Biochemist: An asparagine in a loop of the target is ringed by polar groups from this nanobody. The target is a Nudix hydrolase domain-containing protein from the Parcubacteria group.

Target sequence: MKIRVRAVIVVNGLILLIHRIKEGLEYWVFPGGGVEESDRSPEQALERECLEEIGVVVRVDNVFADEIKEDVAERELFYRCEILSGEVGTGKGPEFQPGSNYKGTYDFQWIPVAELGRYDAKPETIKNKVIEEVT

Starting nanobody: DVQLVESGGGLVQAGGSLGLSCAASGTIKGYLSFGWYRQAPGKQREMVATSNNGGITNYADSAKGRFTISRDNAKNTVYLQMNSLKPEDTAVYYCNYFPFRPGGRSKLYWGQGTQVTVSS

Backbone model:
Amino acid sequence: MKIRVRAVIVVNGLILLIHRIKEGLEYWVFPGGGVEESDRSPEQALERECLEEIGVVVRVDNVFADEIKEDVAERELFYRCEILSGEVGTGKGPEFQPGSNYKGTYDFQWIPVAELGRYDAKPETIKNKVIEEVT
Amino acid sequence: DVQLVESGGGLVQAGGSLGLSCAASGTIKGYLSFGWYRQAPGKQREMVATSNNGGITNYADSAKGRFTISRDNAKNTVYLQMNSLKPEDTAVYYCNYFPFRPGGRSKLYWGQGTQVTVSS
Repeated sequence: MKIRVRAVIVVNGLILLIHRIKEGLEYWVFPGGGVEESDRSPEQALERECLEEIGVVVRVDNVFADEIKEDVAERELFYRCEILSGEVGTGKGPEFQPGSNYKGTYDFQWIPVAELGRYDAKPETIKNKVIEEVT
Repeated sequence: DVQLVESGGGLVQAGGSLGLSCAASGTIKGYLSFGWYRQAPGKQREMVATSNNGGITNYADSAKGRFTISRDNAKNTVYLQMNSLKPEDTAVYYCNYFPFRPGGRSKLYWGQGTQVTVSS
């Protein structure tokens, strides 16, 4: 089972998402990545990913969503997280990730949750859960 | 860079009121948002009230109808008016400030906190 971890980071009613433009498609995704063999838990993996990718130290709080895709043997865990320190945008951004296309299409954005319905944020189920449950 | 100083905390009887202030100093060219949070002993810090540069305000359910967030742009100061206080409102109250930083960089600034104690 391949496990991915994602951060739901909301500050002052703004959610942190990654804005992507790839092959003419524009969409937003939650920060995070795969759990590695050296990670001691999904929560520790998410702490590592937030520091490496975003440049922030987080506290990983509760599970926000747990999606199991049995047909492809994948699990995606979404956690509520609080930023404790650091500055968003100072990590090793997506231009350093394996297989990434760096044509200026990856940046962090703070989007008002109240306006999130106007954005093509993925996965749609998690976007809708944020809209319904996070203020 | 940016410094935040909260004031206005103290001891108050249940049913009373307090006004908190948060003065921001340093180089300030604009903001994305600001807010008030609180942390009671042994609990996680939680949102109380927030406001963004688009005029959207949010309140925790526990604060709705009792607390009001506001800002004086000329003084670079954020306020929290707290009415009808209850003992469960006892906590250290923190303000935060999110300055505008185009190009995808952002840093959240926190104050050091001010104690609010509500006695029964």

How do they meet?

Structural biologist: Every structure and outcome here is a computed prediction, untested by experiment. Numbering runs sequentially along each chain, with no antibody scheme. That asparagine, N12, hydrogen-bonds to the binder's S33, Y37 and N96. The binder's F98 rests on target V11 and W110, and its CDR3 also runs along the target loop around V88. Each design is compared with the template, the best one so far.

Biochemist: Does N96Q in the binder's CDR3 compromise recognition of the target?

Structural biologist: Yes, predicted recognition is compromised. Glutamine still hydrogen-bonds to target N12, and binder L108 gains contact with target I83, but binder R101 loses its salt bridge to E87 and R105 leaves G89. The longer side chain may displace the rest of CDR3.

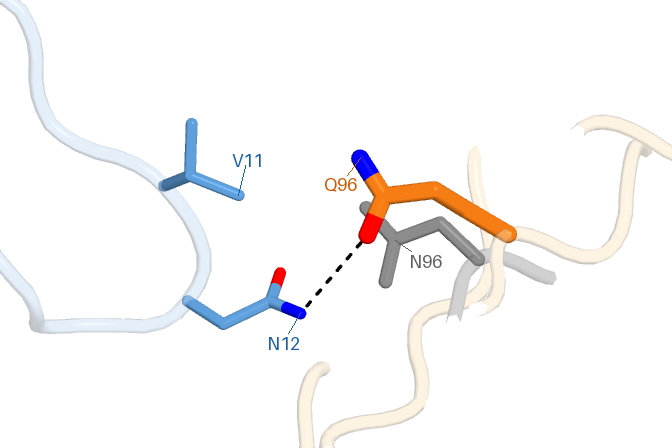
N96Q near target V11 and N12, with the old side chain gray, the new one orange and target residues blue. Each close-up shows one of several predicted models, with close polar atoms joined by dashes; the discussion ignores those that don't recur across predictions.

Biochemist: How would binding shift if the binder took on R105E, also in CDR3?

Structural biologist: It is predicted to weaken sharply. The arginine lies against target G89, whereas with glutamate the complex has no reliable arrangement. Target E87 is nearby, so charge repulsion is a plausible cause.

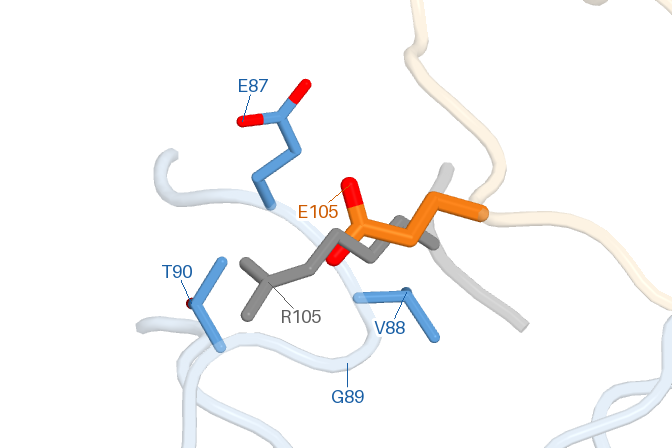
R105E beside target E87, V88, G89 and T90.

Biochemist: What's the binding outcome of F34S with G35Y, in CDR1?

Structural biologist: A large predicted reduction. Both original residues only graze target N12, and the variant finds no convincing placement. Losing an aromatic ring could unsettle the nanobody's fold, or tyrosine could crowd a space sized for glycine. This design cannot separate the two.

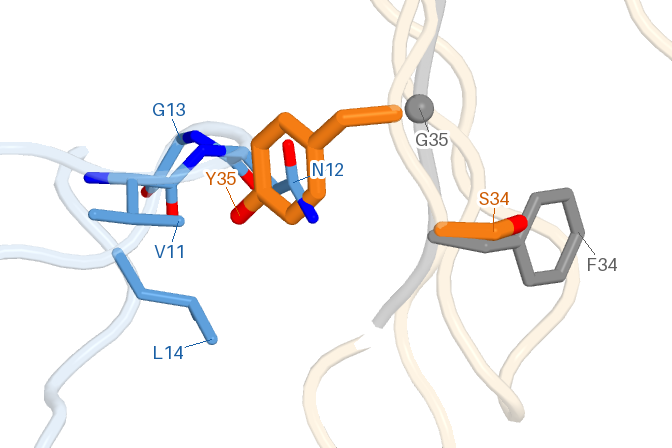
F34S and G35Y laid onto the template's pose, near target V11, N12, G13 and L14.

Biochemist: Is complex formation favoured or disfavoured by N52D in CDR2?

Structural biologist: Neither; predicted formation is essentially unaffected. The asparagine just brushes target L14 and P112, and aspartate makes no lasting contact. There seems to be little to lose here, and the template stays.

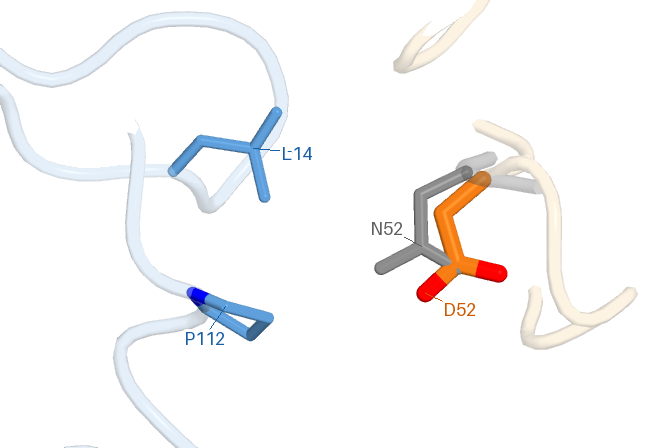
N52D near target L14 and P112.

Biochemist: Hypothetically, would Y31I in CDR1 make this binder worse or better?

Structural biologist: Neither, by prediction. Tyrosine and isoleucine both lack any persistent contact with the target, which probably explains the indifference. Y31 is kept.

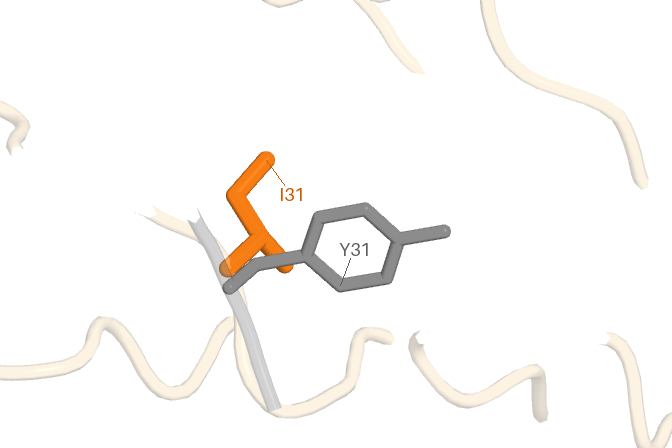
Y31I, with no target residue close enough to be drawn.

Biochemist: Weaker or stronger: the binder with S33P in CDR1 and L108Y in CDR3?

Structural biologist: Much weaker in the model. In the template, S33 hydrogen-bonds to target N12 and L108 sits against target V11. The variant has no dependable binding geometry. Proline removes the hydroxyl and constrains the backbone, while tyrosine adds bulk, so either could be responsible.

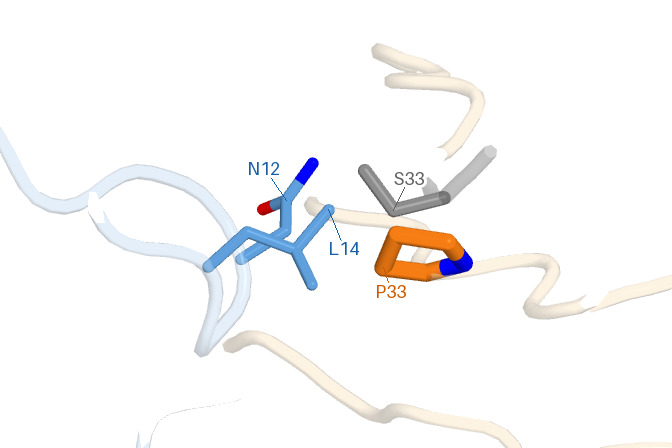
S33P near target N12 and L14.

Biochemist: Does N53Y in CDR2 compromise recognition?

Structural biologist: No, predicted recognition improves. The asparagine has no stable contact, but tyrosine lies against target L14 and P112. Its broad ring probably covers nonpolar surface that a short amide leaves exposed. This design becomes the template.

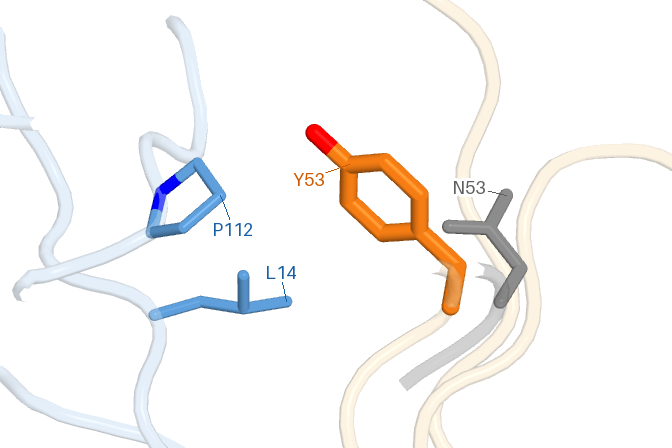
N53Y beside target L14 and P112.

Biochemist: How would binding shift with I56V in CDR2 and F98V in CDR3?

Structural biologist: It would be expected to weaken greatly. I56 only skims target A114, while F98 nestles among target V11, L14 and W110. With both shortened, the model cannot place the binder with confidence. I suspect the lost ring, although the mutations come together.

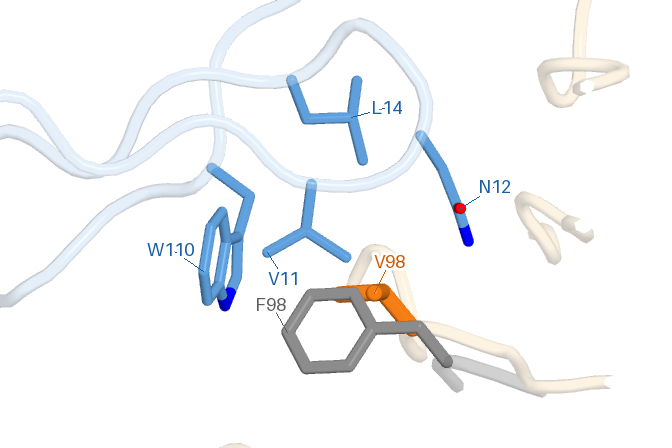
F98V among target V11, N12, L14 and W110.

Biochemist: What's the binding outcome of S33T with L108Y?

Structural biologist: A steep predicted reduction. No trustworthy complex emerges to replace the contacts of S33 with target N12 and L108 with target V11. Threonine keeps a hydroxyl but adds a methyl group. Both designs containing L108Y fare badly, yet both also alter S33, so the blame stays unassigned.

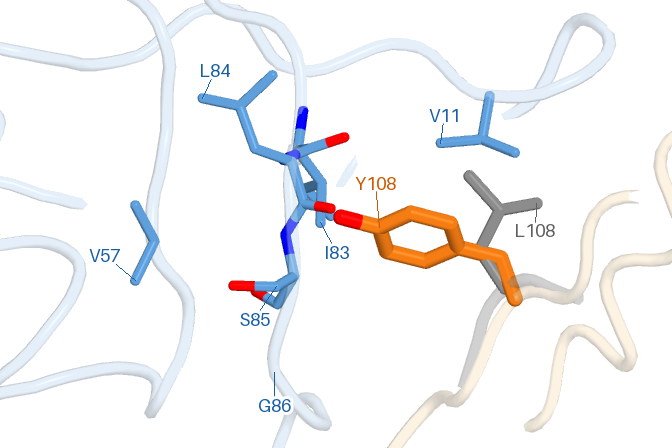
L108Y laid onto the template's pose, near target V11, V57, I83, L84, S85 and G86.

Biochemist: Is complex formation favoured or disfavoured by F34V in CDR1?

Structural biologist: Favoured, according to the prediction. Valine, like phenylalanine, makes only glancing contact with target N12, but the neighbouring binder S33 gains a backbone hydrogen bond to it. The benefit may be indirect, with a β-branched residue adjusting the local backbone. Evidently the ring at 34 is dispensable. This is the new template.

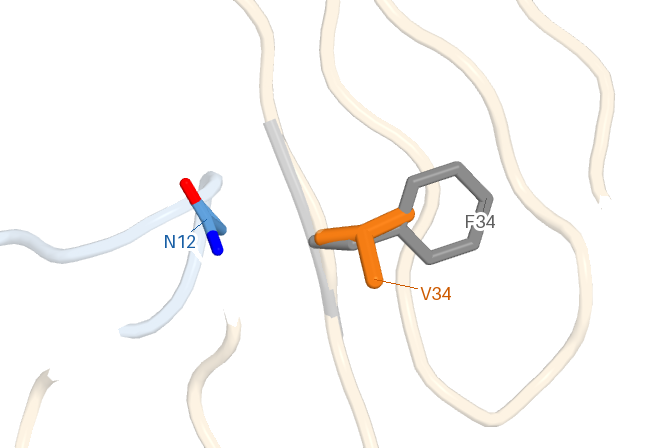
F34V near target N12.

Biochemist: Would S33A with N52D make the binder worse or better?

Structural biologist: Worse, as modelled. Alanine keeps the backbone hydrogen bond to target N12 and touches L14, but loses the side-chain hydrogen bond. Position 52 remains at the fringe of the interface. N52D alone was neutral on an earlier template, so the missing hydroxyl is the likelier cause.

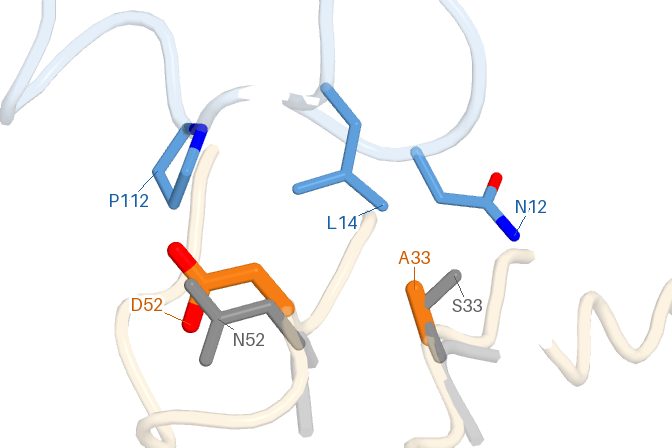
S33A and N52D near target N12, L14 and P112.

Biochemist: Weaker or stronger: the binder with F98R?

Structural biologist: Far weaker, by prediction. Phenylalanine fits against target V11, L14 and W110, and with arginine no well-defined complex appears. Burying a charge in that nonpolar patch is probably costly.

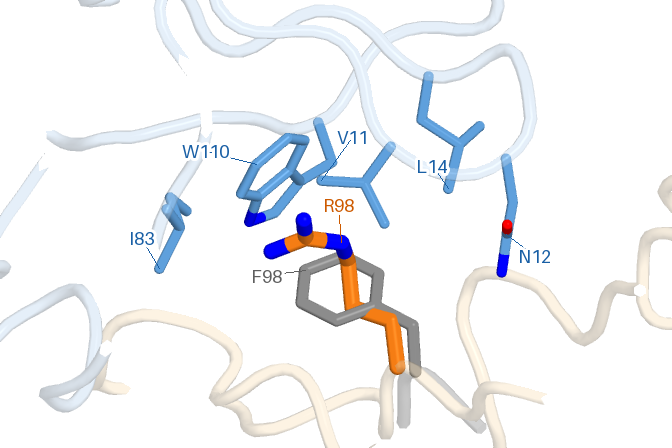
F98R laid onto the template's pose, among target V11, N12, L14, I83 and W110.

Biochemist: Does F98I compromise recognition?

Structural biologist: Yes, predicted recognition suffers severely. Isoleucine still reaches target V11 and W110, but trades L14 for N12. Elsewhere in CDR3, R105 loses target E87 and T90, while R101 gains a salt bridge to E87 and L108 gains I83 and W110. Those gains do not compensate. Hydrophobicity alone seems insufficient at 98; the ring's size and flat shape probably matter.

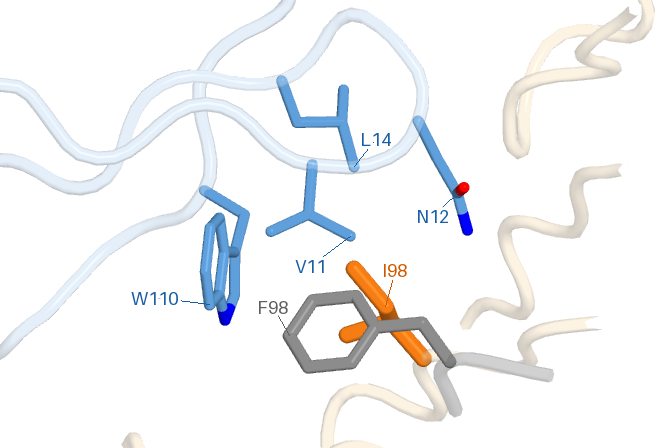
F98I among target V11, N12, L14 and W110.

Biochemist: How would binding shift if the binder took on S33Y?

Structural biologist: It would likely weaken drastically, the model indicates. Serine sits close against target N12, bonding through backbone and side chain, and tyrosine leaves the binder without a credible placement. Its hydroxyl lies at the far end of a ring that probably has no room here.

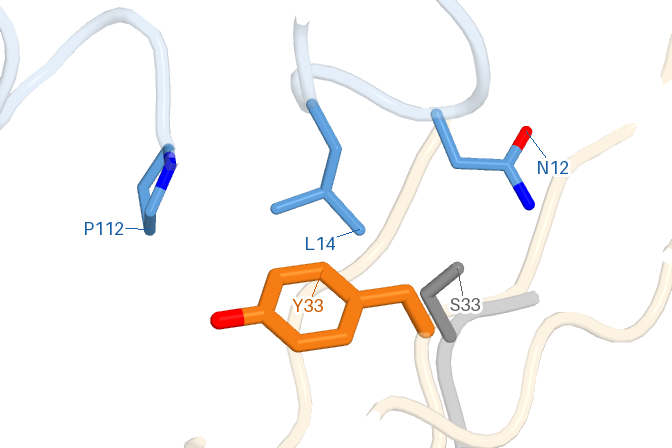
S33Y near target N12, L14 and P112.

Biochemist: What's the binding outcome of G104N with S106R, in CDR3?

Structural biologist: A major predicted reduction. G104 only brushes target V88, but S106 pairs backbone to backbone with V88 and hydrogen-bonds to target W110. The variant's position is left uncertain. Arginine may be too large, or the loop may need glycine's flexibility.

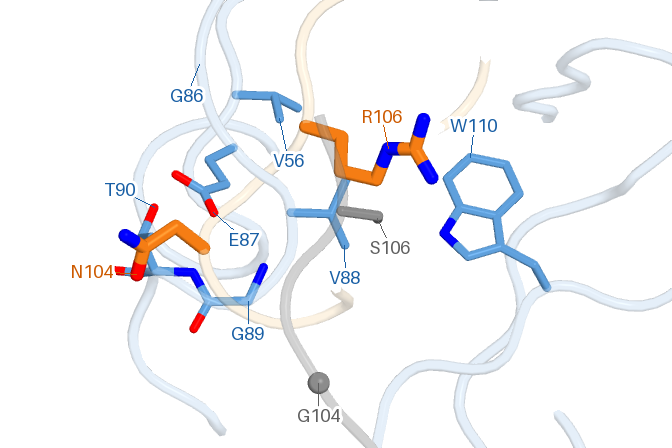
G104N and S106R laid onto the template's pose, near target V56, G86, E87, V88, G89, T90 and W110.

Biochemist: Is complex formation favoured or disfavoured by R101K with L108I, both in CDR3?

Structural biologist: Favoured in the model. R101 has no persistent target contact in this template, and neither does lysine. Isoleucine at 108 keeps leucine's contact with target V11 and adds I83. A better fit to those nonpolar strand residues is a reasonable inference, though neither mutation is isolated. Both enter the template.

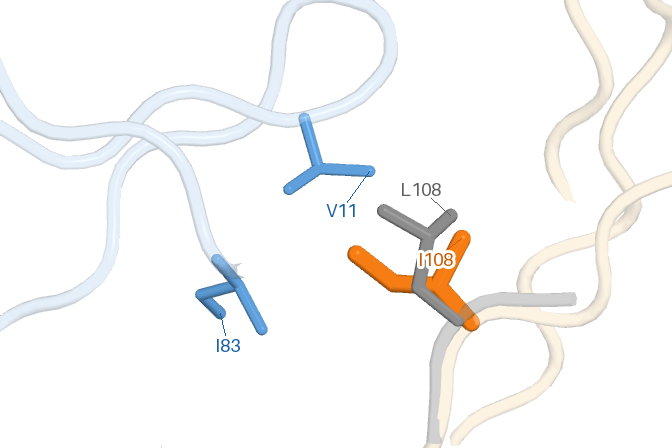
L108I beside target V11 and I83.

Biochemist: Would S106T with K107R make the binder worse or better?

Structural biologist: Much worse, as predicted. Threonine retains the hydrogen bonds to target V88 and W110 and presses against W110. Arginine keeps lysine's contact with target E87 and adds a salt bridge, as does binder K101. However, binder Y53 loses target L14 and P112, and binder F100 loses L14. The binder may be tilting away from that nonpolar patch.

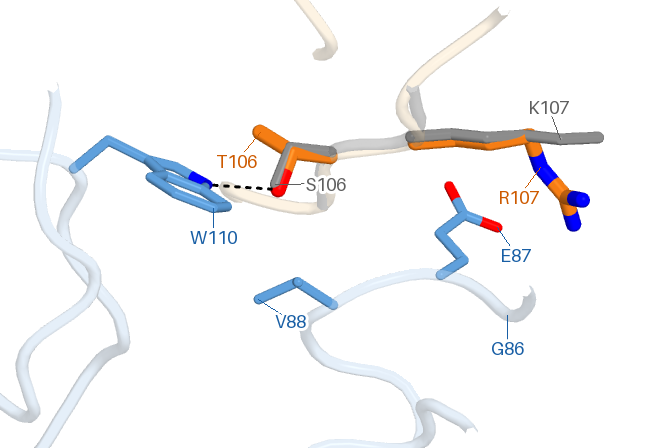
S106T and K107R near target G86, E87, V88 and W110.

Biochemist: Weaker or stronger: the binder with S106T alone?

Structural biologist: Much weaker in the prediction, so K107R is not needed for the loss. Both hydrogen bonds again survive and threonine adds contact with target W110, but binder Y53 leaves L14 and I108 leaves I83. The extra methyl group may act as a wedge, loosening contacts elsewhere.

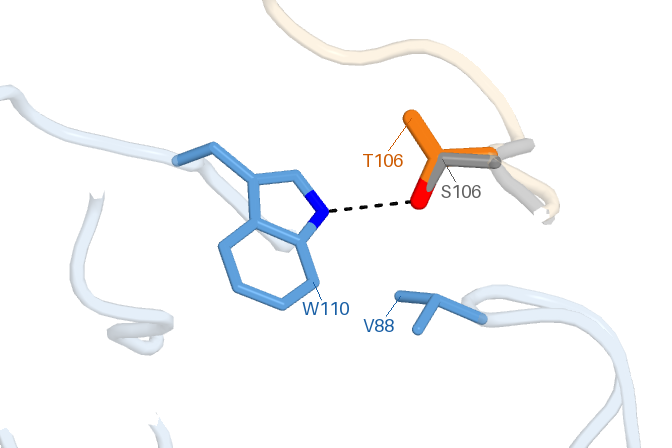
S106T beside target V88 and W110.

Biochemist: Which design comes out best overall?

Structural biologist: The one carrying F34V, N53Y, R101K and L108I. Its modelled interface is confident, and it is predicted to bind far better than the starting nanobody.

Final sequence: DVQLVESGGGLVQAGGSLGLSCAASGTIKGYLSVGWYRQAPGKQREMVATSNYGGITNYADSAKGRFTISRDNAKNTVYLQMNSLKPEDTAVYYCNYFPFKPGGRSKIYWGQGTQVTVSS

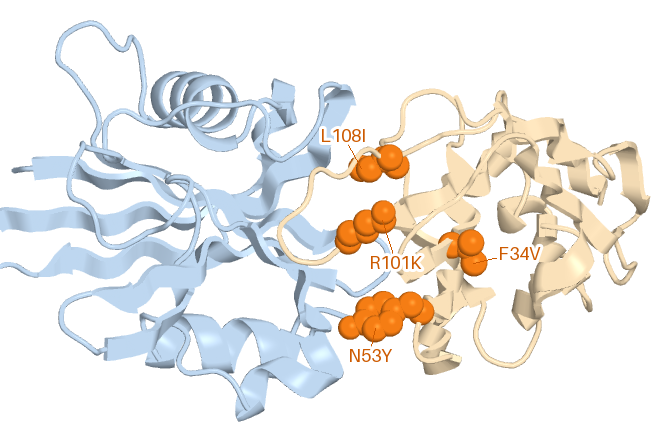
The whole final complex, with the target pale blue, the binder pale orange and side chains that differ from the start as orange spheres.

Biochemist: What does this target want from a binder?

Structural biologist: The predictions favour a close polar fit around target N12, with binder S33, Y37 and N96 supplying hydrogen bonds and T50 alongside. They favour aromatic rings on the adjoining nonpolar surface: F98 against target V11, L14 and W110, F100 against L14 and W110, and Y53 against L14 and P112. Binder I108 covers target V11 and I83, and valine at 34 seems to help indirectly.

Along the target's E87 to T90 loop, they favour a small serine at binder 106, flanked by the basic R105 and K107. In the framework, R45 pairs with target E82 and Q44 touches target R59, though neither is varied here.

The predictions argue against extra bulk at binder 33 or 106, a longer amide at 96, an acid at 105, and losing the ring at 98. Added salt bridges to target E87 do not rescue designs whose packing is disturbed.